Designing a minibinder against a carboxypeptidase regulatory-like domain-containing protein from Gimesia

This site asks one small protein to satisfy several kinds of chemistry: a greasy stretch near the target's N-terminus, strands that mix aromatic rings with charged side chains, and an acidic loop. Structures and outcomes here are all computed, and each verdict on binding rests on a predicted interface, with nothing measured.

Target sequence: MYAKRVRNILFVGAIMLVAMGCNGSSEMKYTTAKIQGTVSYQGKPLELGKIRFIPDGKVVNGQVAGKAVFADIKDGKYSLSSEEGATVGKNRIEIKSYRESGRNVVTSDGDGKKEKEIVQFIPETYNTESNLSINIKEGENKHDFDLK

Starting binder: DSNEFMKEFKKYVSQLESLYKKLSAAVAASKSEEAKKLQEEIVSIAEEAKEVIENADEDNGGKITITLRDEKELDKGEKIINKIRDVLFKKNQ

The two are predicted to dock like this:
Amino acid sequence: MYAKRVRNILFVGAIMLVAMGCNGSSEMKYTTAKIQGTVSYQGKPLELGKIRFIPDGKVVNGQVAGKAVFADIKDGKYSLSSEEGATVGKNRIEIKSYRESGRNVVTSDGDGKKEKEIVQFIPETYNTESNLSINIKEGENKHDFDLK
Amino acid sequence: DSNEFMKEFKKYVSQLESLYKKLSAAVAASKSEEAKKLQEEIVSIAEEAKEVIENADEDNGGKITITLRDEKELDKGEKIINKIRDVLFKKNQ
């Protein structure tokens, strides 16, 4: 799960940088927009999670225009400013929700300290296998996600 | 081991952050040859990071234990790639 996300961050980013080396960015023009809203799962607000907006619109030279962005979900709410916002057009949505597993694990800094493990607990059909889709318009957007 | 996986990821993110600062300065100073070399170095590091991380993922069977702190480190990686992209790709050209 997390290795696939890391691979996508670095690999997709590297491919976009290589495409830039082929004479600039004229075909990568895009606009971002503000979006905010709520996320619930089975009728309850997602207390802690992440929502990702992945451009899924116009394809230019084998690449979708825009950039993937994310916001934290806290107490069932999320927000992205226009500067860090979702790409105007069609976007695929990934939503993850976290809870403590009840275990402690060694942290990423390698100093031997233990922190609480978190686990993702909503179905993969809302994240890695997601086909959730919305259309982002210029200006301000509001969208509430009610996950079943 | 998620400890080793995230340690490698943080190392690559730190390298990219350093290169981003140099790239941003070179672009601001219109040093196009320096900016091109920095871009090539960034691509090289990203490709190296991809290979190292895919091998580590394979060794762990694709199952990595994570903390909320680790999630924030992954967020930093995603953000640094976007910052580099913004410097190289002028939005709304």

Each round makes swaps in the running best and is compared with it.

Round 1, N3E+I53M+E71F, sends computed binding down. The binder's Asn3 (helix 1) and Ile53 (helix 2) only graze the target, but its Glu71 (helix 3) hydrogen-bonds to target Tyr98, which phenylalanine's side chain cannot do. That loss is a plausible cause, though the variant has no reliable placement to inspect.

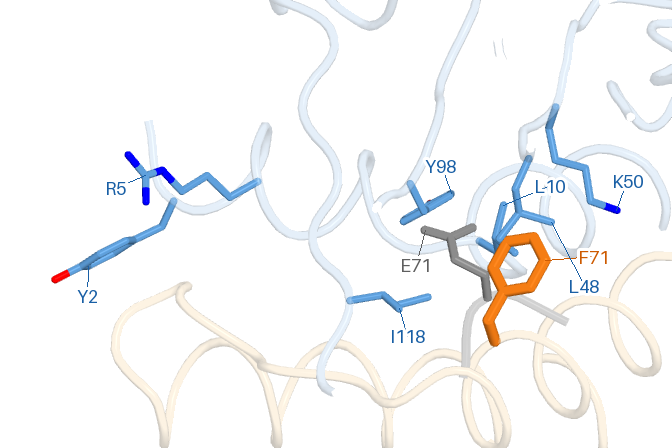
E71F near target Lys50, Tyr98 and Ile118, with the old side chain gray, the new one orange and target residues blue. Only one of the repeated predictions is pictured each time, with dashes for its possible hydrogen bonds; the text goes by what most predictions agree on, which may be fewer bonds.

With N3R+F9W in round 2, computed binding goes up, and both helix 1 swaps are kept. Where Asn3 brushed the acidic loop, the longer Arg3 hydrogen-bonds to the backbone of target Val106 and rests against Ser108. Neither residue at binder position 9 makes steady contact. Arginine's reach may help, but the binder also shifts, and the swaps are not separated.

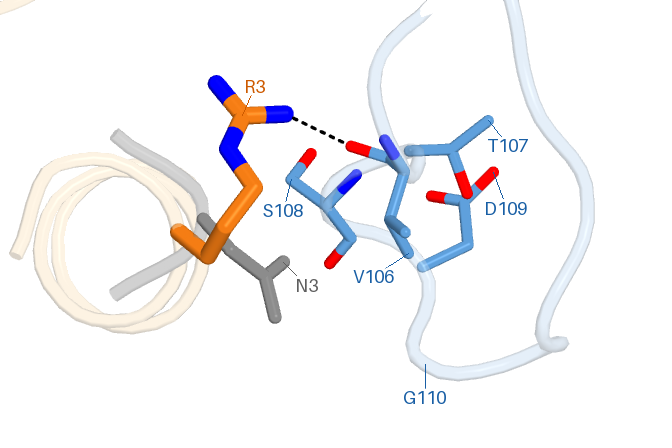
N3R beside target Val106, Ser108 and Asp109.

Round 3 tries M6T+K10N, also in helix 1, and computed binding drops. The binder's Met6 lay against target Ser108, while its Lys10 hydrogen-bonded to Ser108 and formed a salt bridge with Asp109. The shorter replacements hardly reach these residues, which probably loosens the hold on the loop.

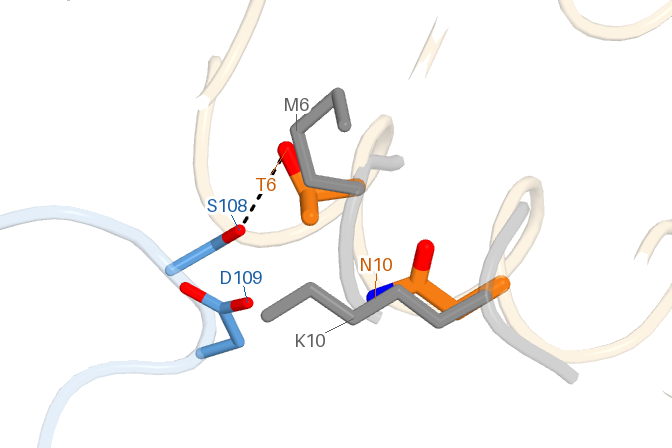
K10N and M6T with target Ser108 and Asp109.

In round 4, K10E+L68R+F89Q leaves computed binding about level. Glu10 loses the lysine's loop contacts. In helix 3, Arg68 keeps leucine's contact with target Ile118, gives up Leu48 and hydrogen-bonds to the Tyr98 backbone, while Gln89 meets target Tyr30 where phenylalanine met Glu27. Gains may offset losses, and the running best stands.

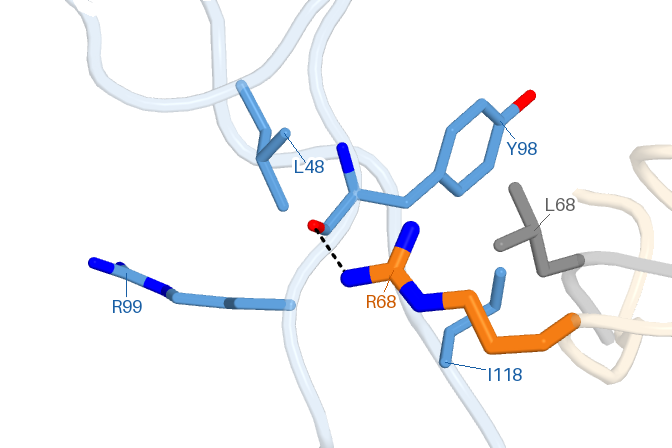
L68R among target Leu48, Tyr98 and Ile118.

Computed binding falls with round 5's helix 3 pair, D75E+D86L. Glu75 preserves aspartate's salt bridge to target Lys50 and its contact with Phe70. Leu86 touches target Tyr30 and Lys67 but cannot keep Asp86's salt bridge to that lysine. The missing charge is the likelier cause, though the binder also moves.

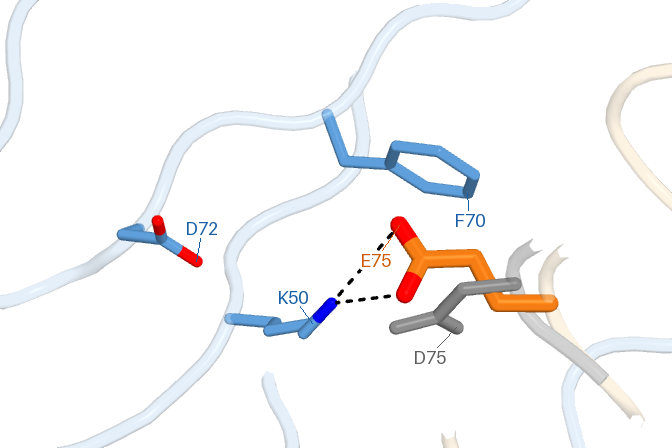
D75E with target Lys50, Phe70 and Asp72.

Round 6 brings I53Q+D86N, and computed binding goes down sharply. Gln53 hydrogen-bonds to target Asn8, where isoleucine had no steady partner. Asn86 trades the salt bridge to target Lys67 for a hydrogen bond to Tyr30. Two losing variants now lack that charge, which suggests it matters, although neither isolates it.

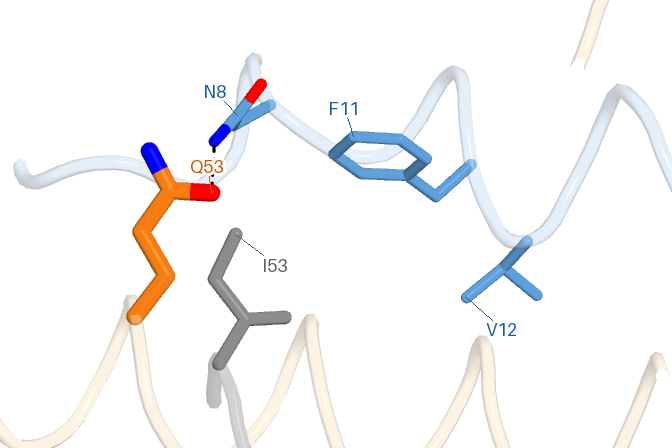
I53Q near target Asn8, Phe11 and Val12.

D57S+E71P, in round 7, lowers computed binding steeply. The binder's Asp57 (helix 2) only skimmed target Arg5 and Arg7, whereas its Glu71 paired with Lys50 and hydrogen-bonded to Tyr98. Proline can do neither and may distort helix 3, but the model cannot place this variant with confidence.

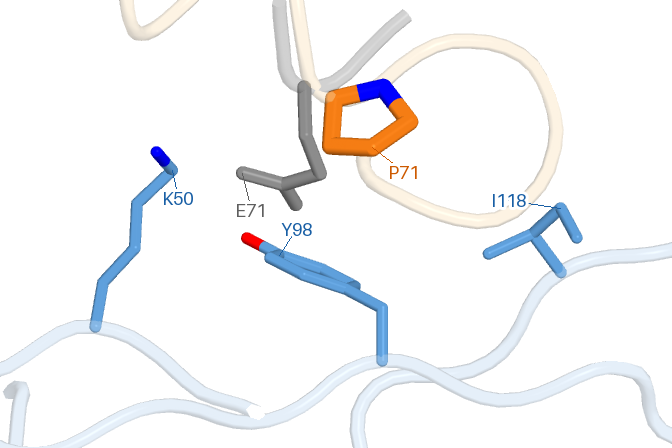
E71P beside target Lys50, Tyr98 and Ile118.

Round 8 tests R85Y in helix 3, and computed binding rises by a large margin. Arg85 hydrogen-bonded to the backbone of target Gly66 and lay against Lys67. As the binder shifts, Tyr85 keeps the Lys67 contact, touches Val18, and hydrogen-bonds to the Met16 backbone and, through its own backbone, to Tyr30. A neutral ring with a polar tip probably suits this greasy patch better than a positive charge beside a lysine. The swap is carried forward.

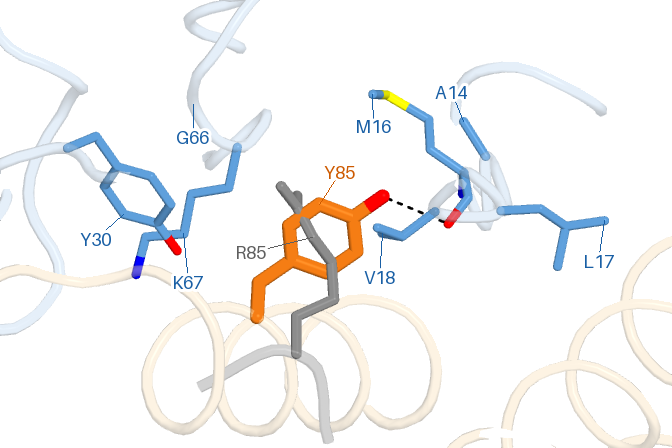
R85Y with target Met16, Val18, Tyr30, Gly66 and Lys67.

Under round 9's E71D+K90Q, computed binding plunges. Asp71 forms salt bridges with target Arg7, Lys50 and Lys96 but loses glutamate's hydrogen bond to Tyr98. In the binder's tail, Lys90 touched target Tyr30 and hydrogen-bonded to Thr32 and the Glu83 backbone, whereas Gln90 only meets Lys29. Binder residues 85 and 86 also lose their backbone bonds to Tyr30. The added charge pairs apparently cannot make up for these losses.

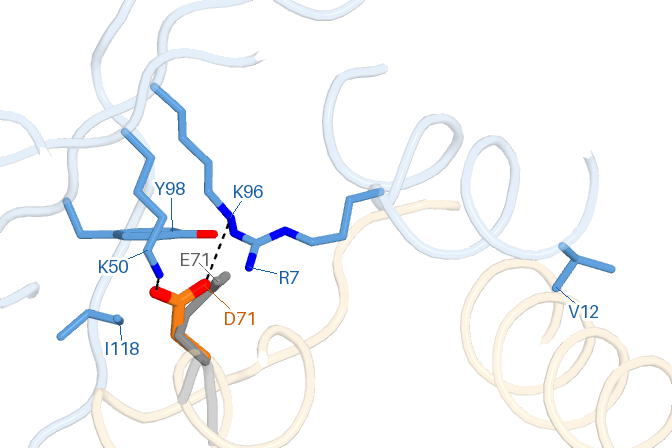
E71D among target Arg7, Lys50, Lys96 and Tyr98.

Round 10, R69K in helix 3, makes little difference to computed binding and is not kept. Arginine formed salt bridges with target Asp109 and Glu115. Lysine keeps the first and still lies against Glu115, so either positive side chain seems adequate here.

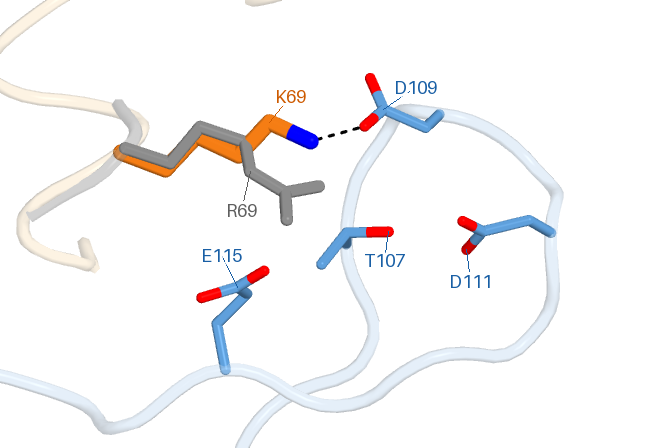
R69K facing target Asp109, Asp111 and Glu115.

Computed binding holds steady with K7S+L74F in round 11, so the running best is unchanged. The binder's Lys7 (helix 1) just brushed target Ser108 and Asp109, and serine makes no lasting contact. Neither leucine nor phenylalanine at 74 (helix 3) engages the target steadily, so there was probably little to lose.

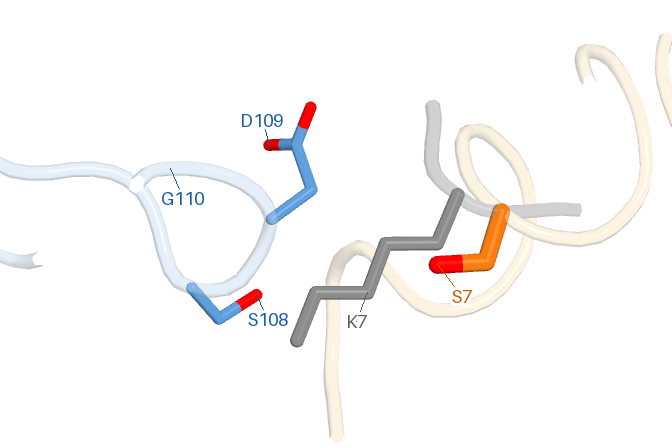
K7S near target Ser108, Asp109 and Gly110.

I53L, in round 12, likewise leaves computed binding much as it was and is set aside. Both side chains rest against target Leu10, as might be expected of two hydrophobic residues of equal size.

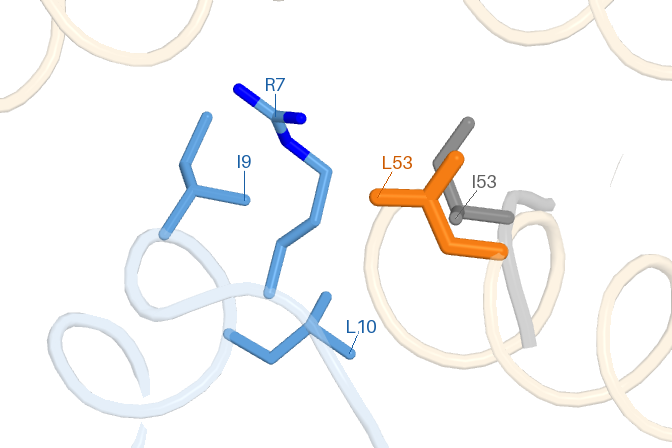
I53L with target Arg7, Ile9 and Leu10.

Round 13 combines A49H+I66V+D75E, and computed binding goes up. His49 (helix 2) lacks even alanine's faint contact with target Ile15. Val66, in the loop before helix 3, keeps the backbone hydrogen bond to target Ile118 while its side chain moves from Ile118 to Val105. Glu75 retains the salt bridge to target Lys50 and now also lies along that side chain. The binder resettles, bringing its Trp9 against target Leu10 and its Gln39 and Val43 against Ile15. This added nonpolar contact may explain the gain, but no single swap can be credited, and all three are kept.

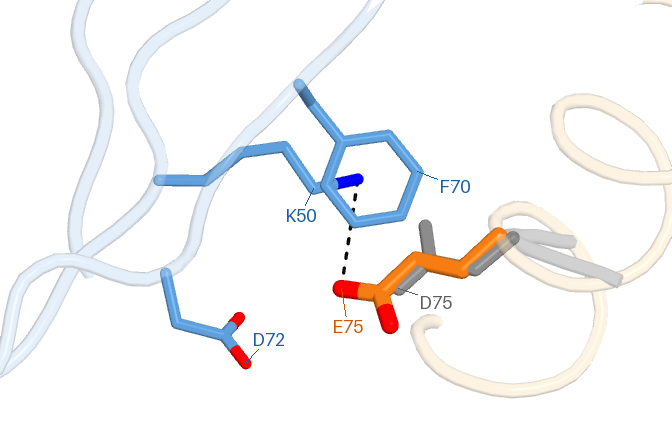
D75E alongside target Lys50, Phe70 and Asp72.

With E75D+F89E in round 14, computed binding falls a long way. Asp75 still pairs with target Lys50. The binder's Phe89, however, had come to sit among target Ala14, Ile15, Val18, Met28 and Tyr30, with a backbone hydrogen bond to Tyr30. Glu89 contacts only Tyr30, and its charge is presumably a poor match for this hydrophobic cluster.

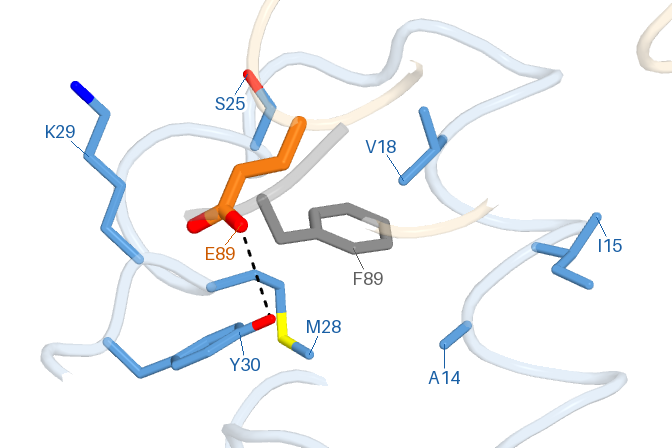
F89E among target Ala14, Ile15, Val18, Met28 and Tyr30.

Round 15 makes F89I alone, and computed binding drops heavily. Isoleucine only grazes target Val18 and Met28, and the binder shifts, its Trp9 leaving target Leu10. Hydrophobicity alone seems insufficient without the ring's size and flat shape. Glutamine was probably tolerated in round 4 because Phe89 did not yet occupy this cluster.

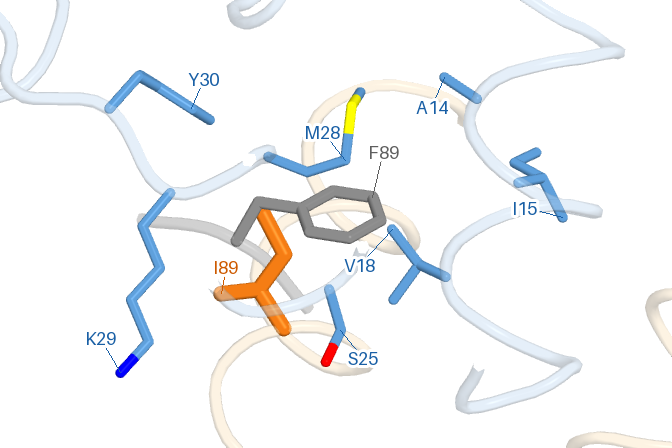
F89I with target Ile15, Val18, Met28 and Tyr30.

In round 16, K50H+R69K+E75L takes computed binding far down. Binder position 50 (helix 2) has no steady contact either way. Arg69 reached target Thr107, Asp109, Asp111 and Glu115, of which Lys69 keeps only Glu115. Leu75 still touches target Lys50 and Phe70 but forms no salt bridge, and the binder's Glu71 loses its own bridge to that lysine. Round 10 points suspicion toward Leu75, although Arg69 now has more contacts to lose.

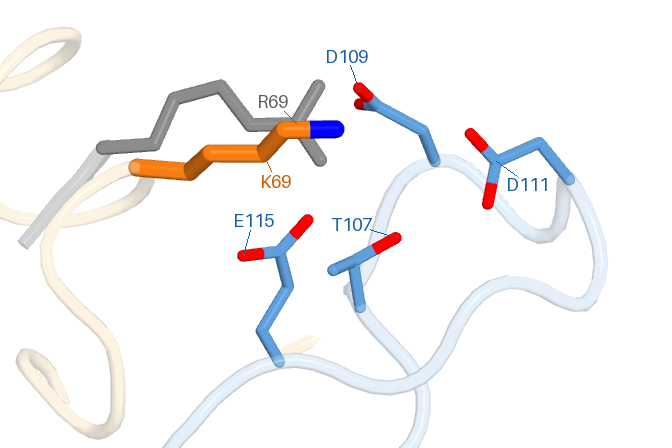
R69K near target Thr107, Asp109, Asp111 and Glu115.

The best design overall comes from round 13 and carries N3R+F9W+A49H+I66V+D75E+R85Y. Its computed binding is far above that of the start, and its interface is predicted with confidence.

Final binder: DSREFMKEWKKYVSQLESLYKKLSAAVAASKSEEAKKLQEEIVSIAEEHKEVIENADEDNGGKITVTLRDEKELEKGEKIINKIYDVLFKKNQ

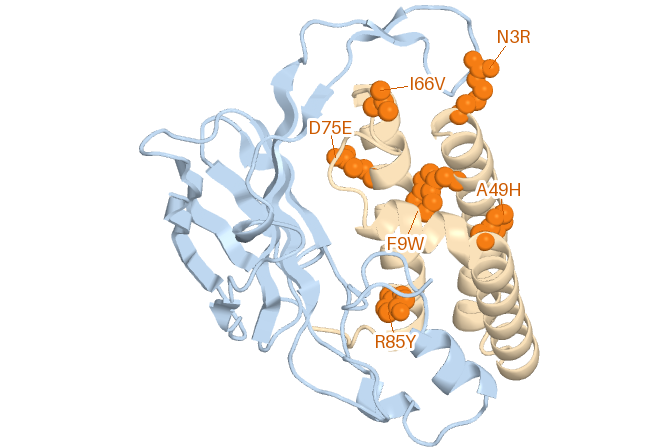
The whole final complex, with the target pale blue, the binder pale orange and side chains that differ from the start as orange spheres.

The predictions favor aromatic side chains at binder positions 85 and 89, against the target's hydrophobic N-terminal stretch and Tyr30. Tyr85 and Phe89 have the firmest support, each from a single swap. On evidence from combined swaps, they also favor glutamate at 71 for target Lys50 and Tyr98, an acid at 75 for Lys50, aspartate at 86 for Lys67, and lysine at 90 near Thr32. Long positive side chains at binder positions 3, 10 and 69 appear to suit the acidic loop, while position 66 holds a backbone hydrogen bond to target Ile118 with either isoleucine or valine. Binder positions 7 and 74 look tolerant, and 53 accepts isoleucine or leucine. The changes to avoid are removing the ring at 89 once it sits in its cluster, neutralizing the acids that face the target's lysines, and shortening Glu71 or putting proline in its place.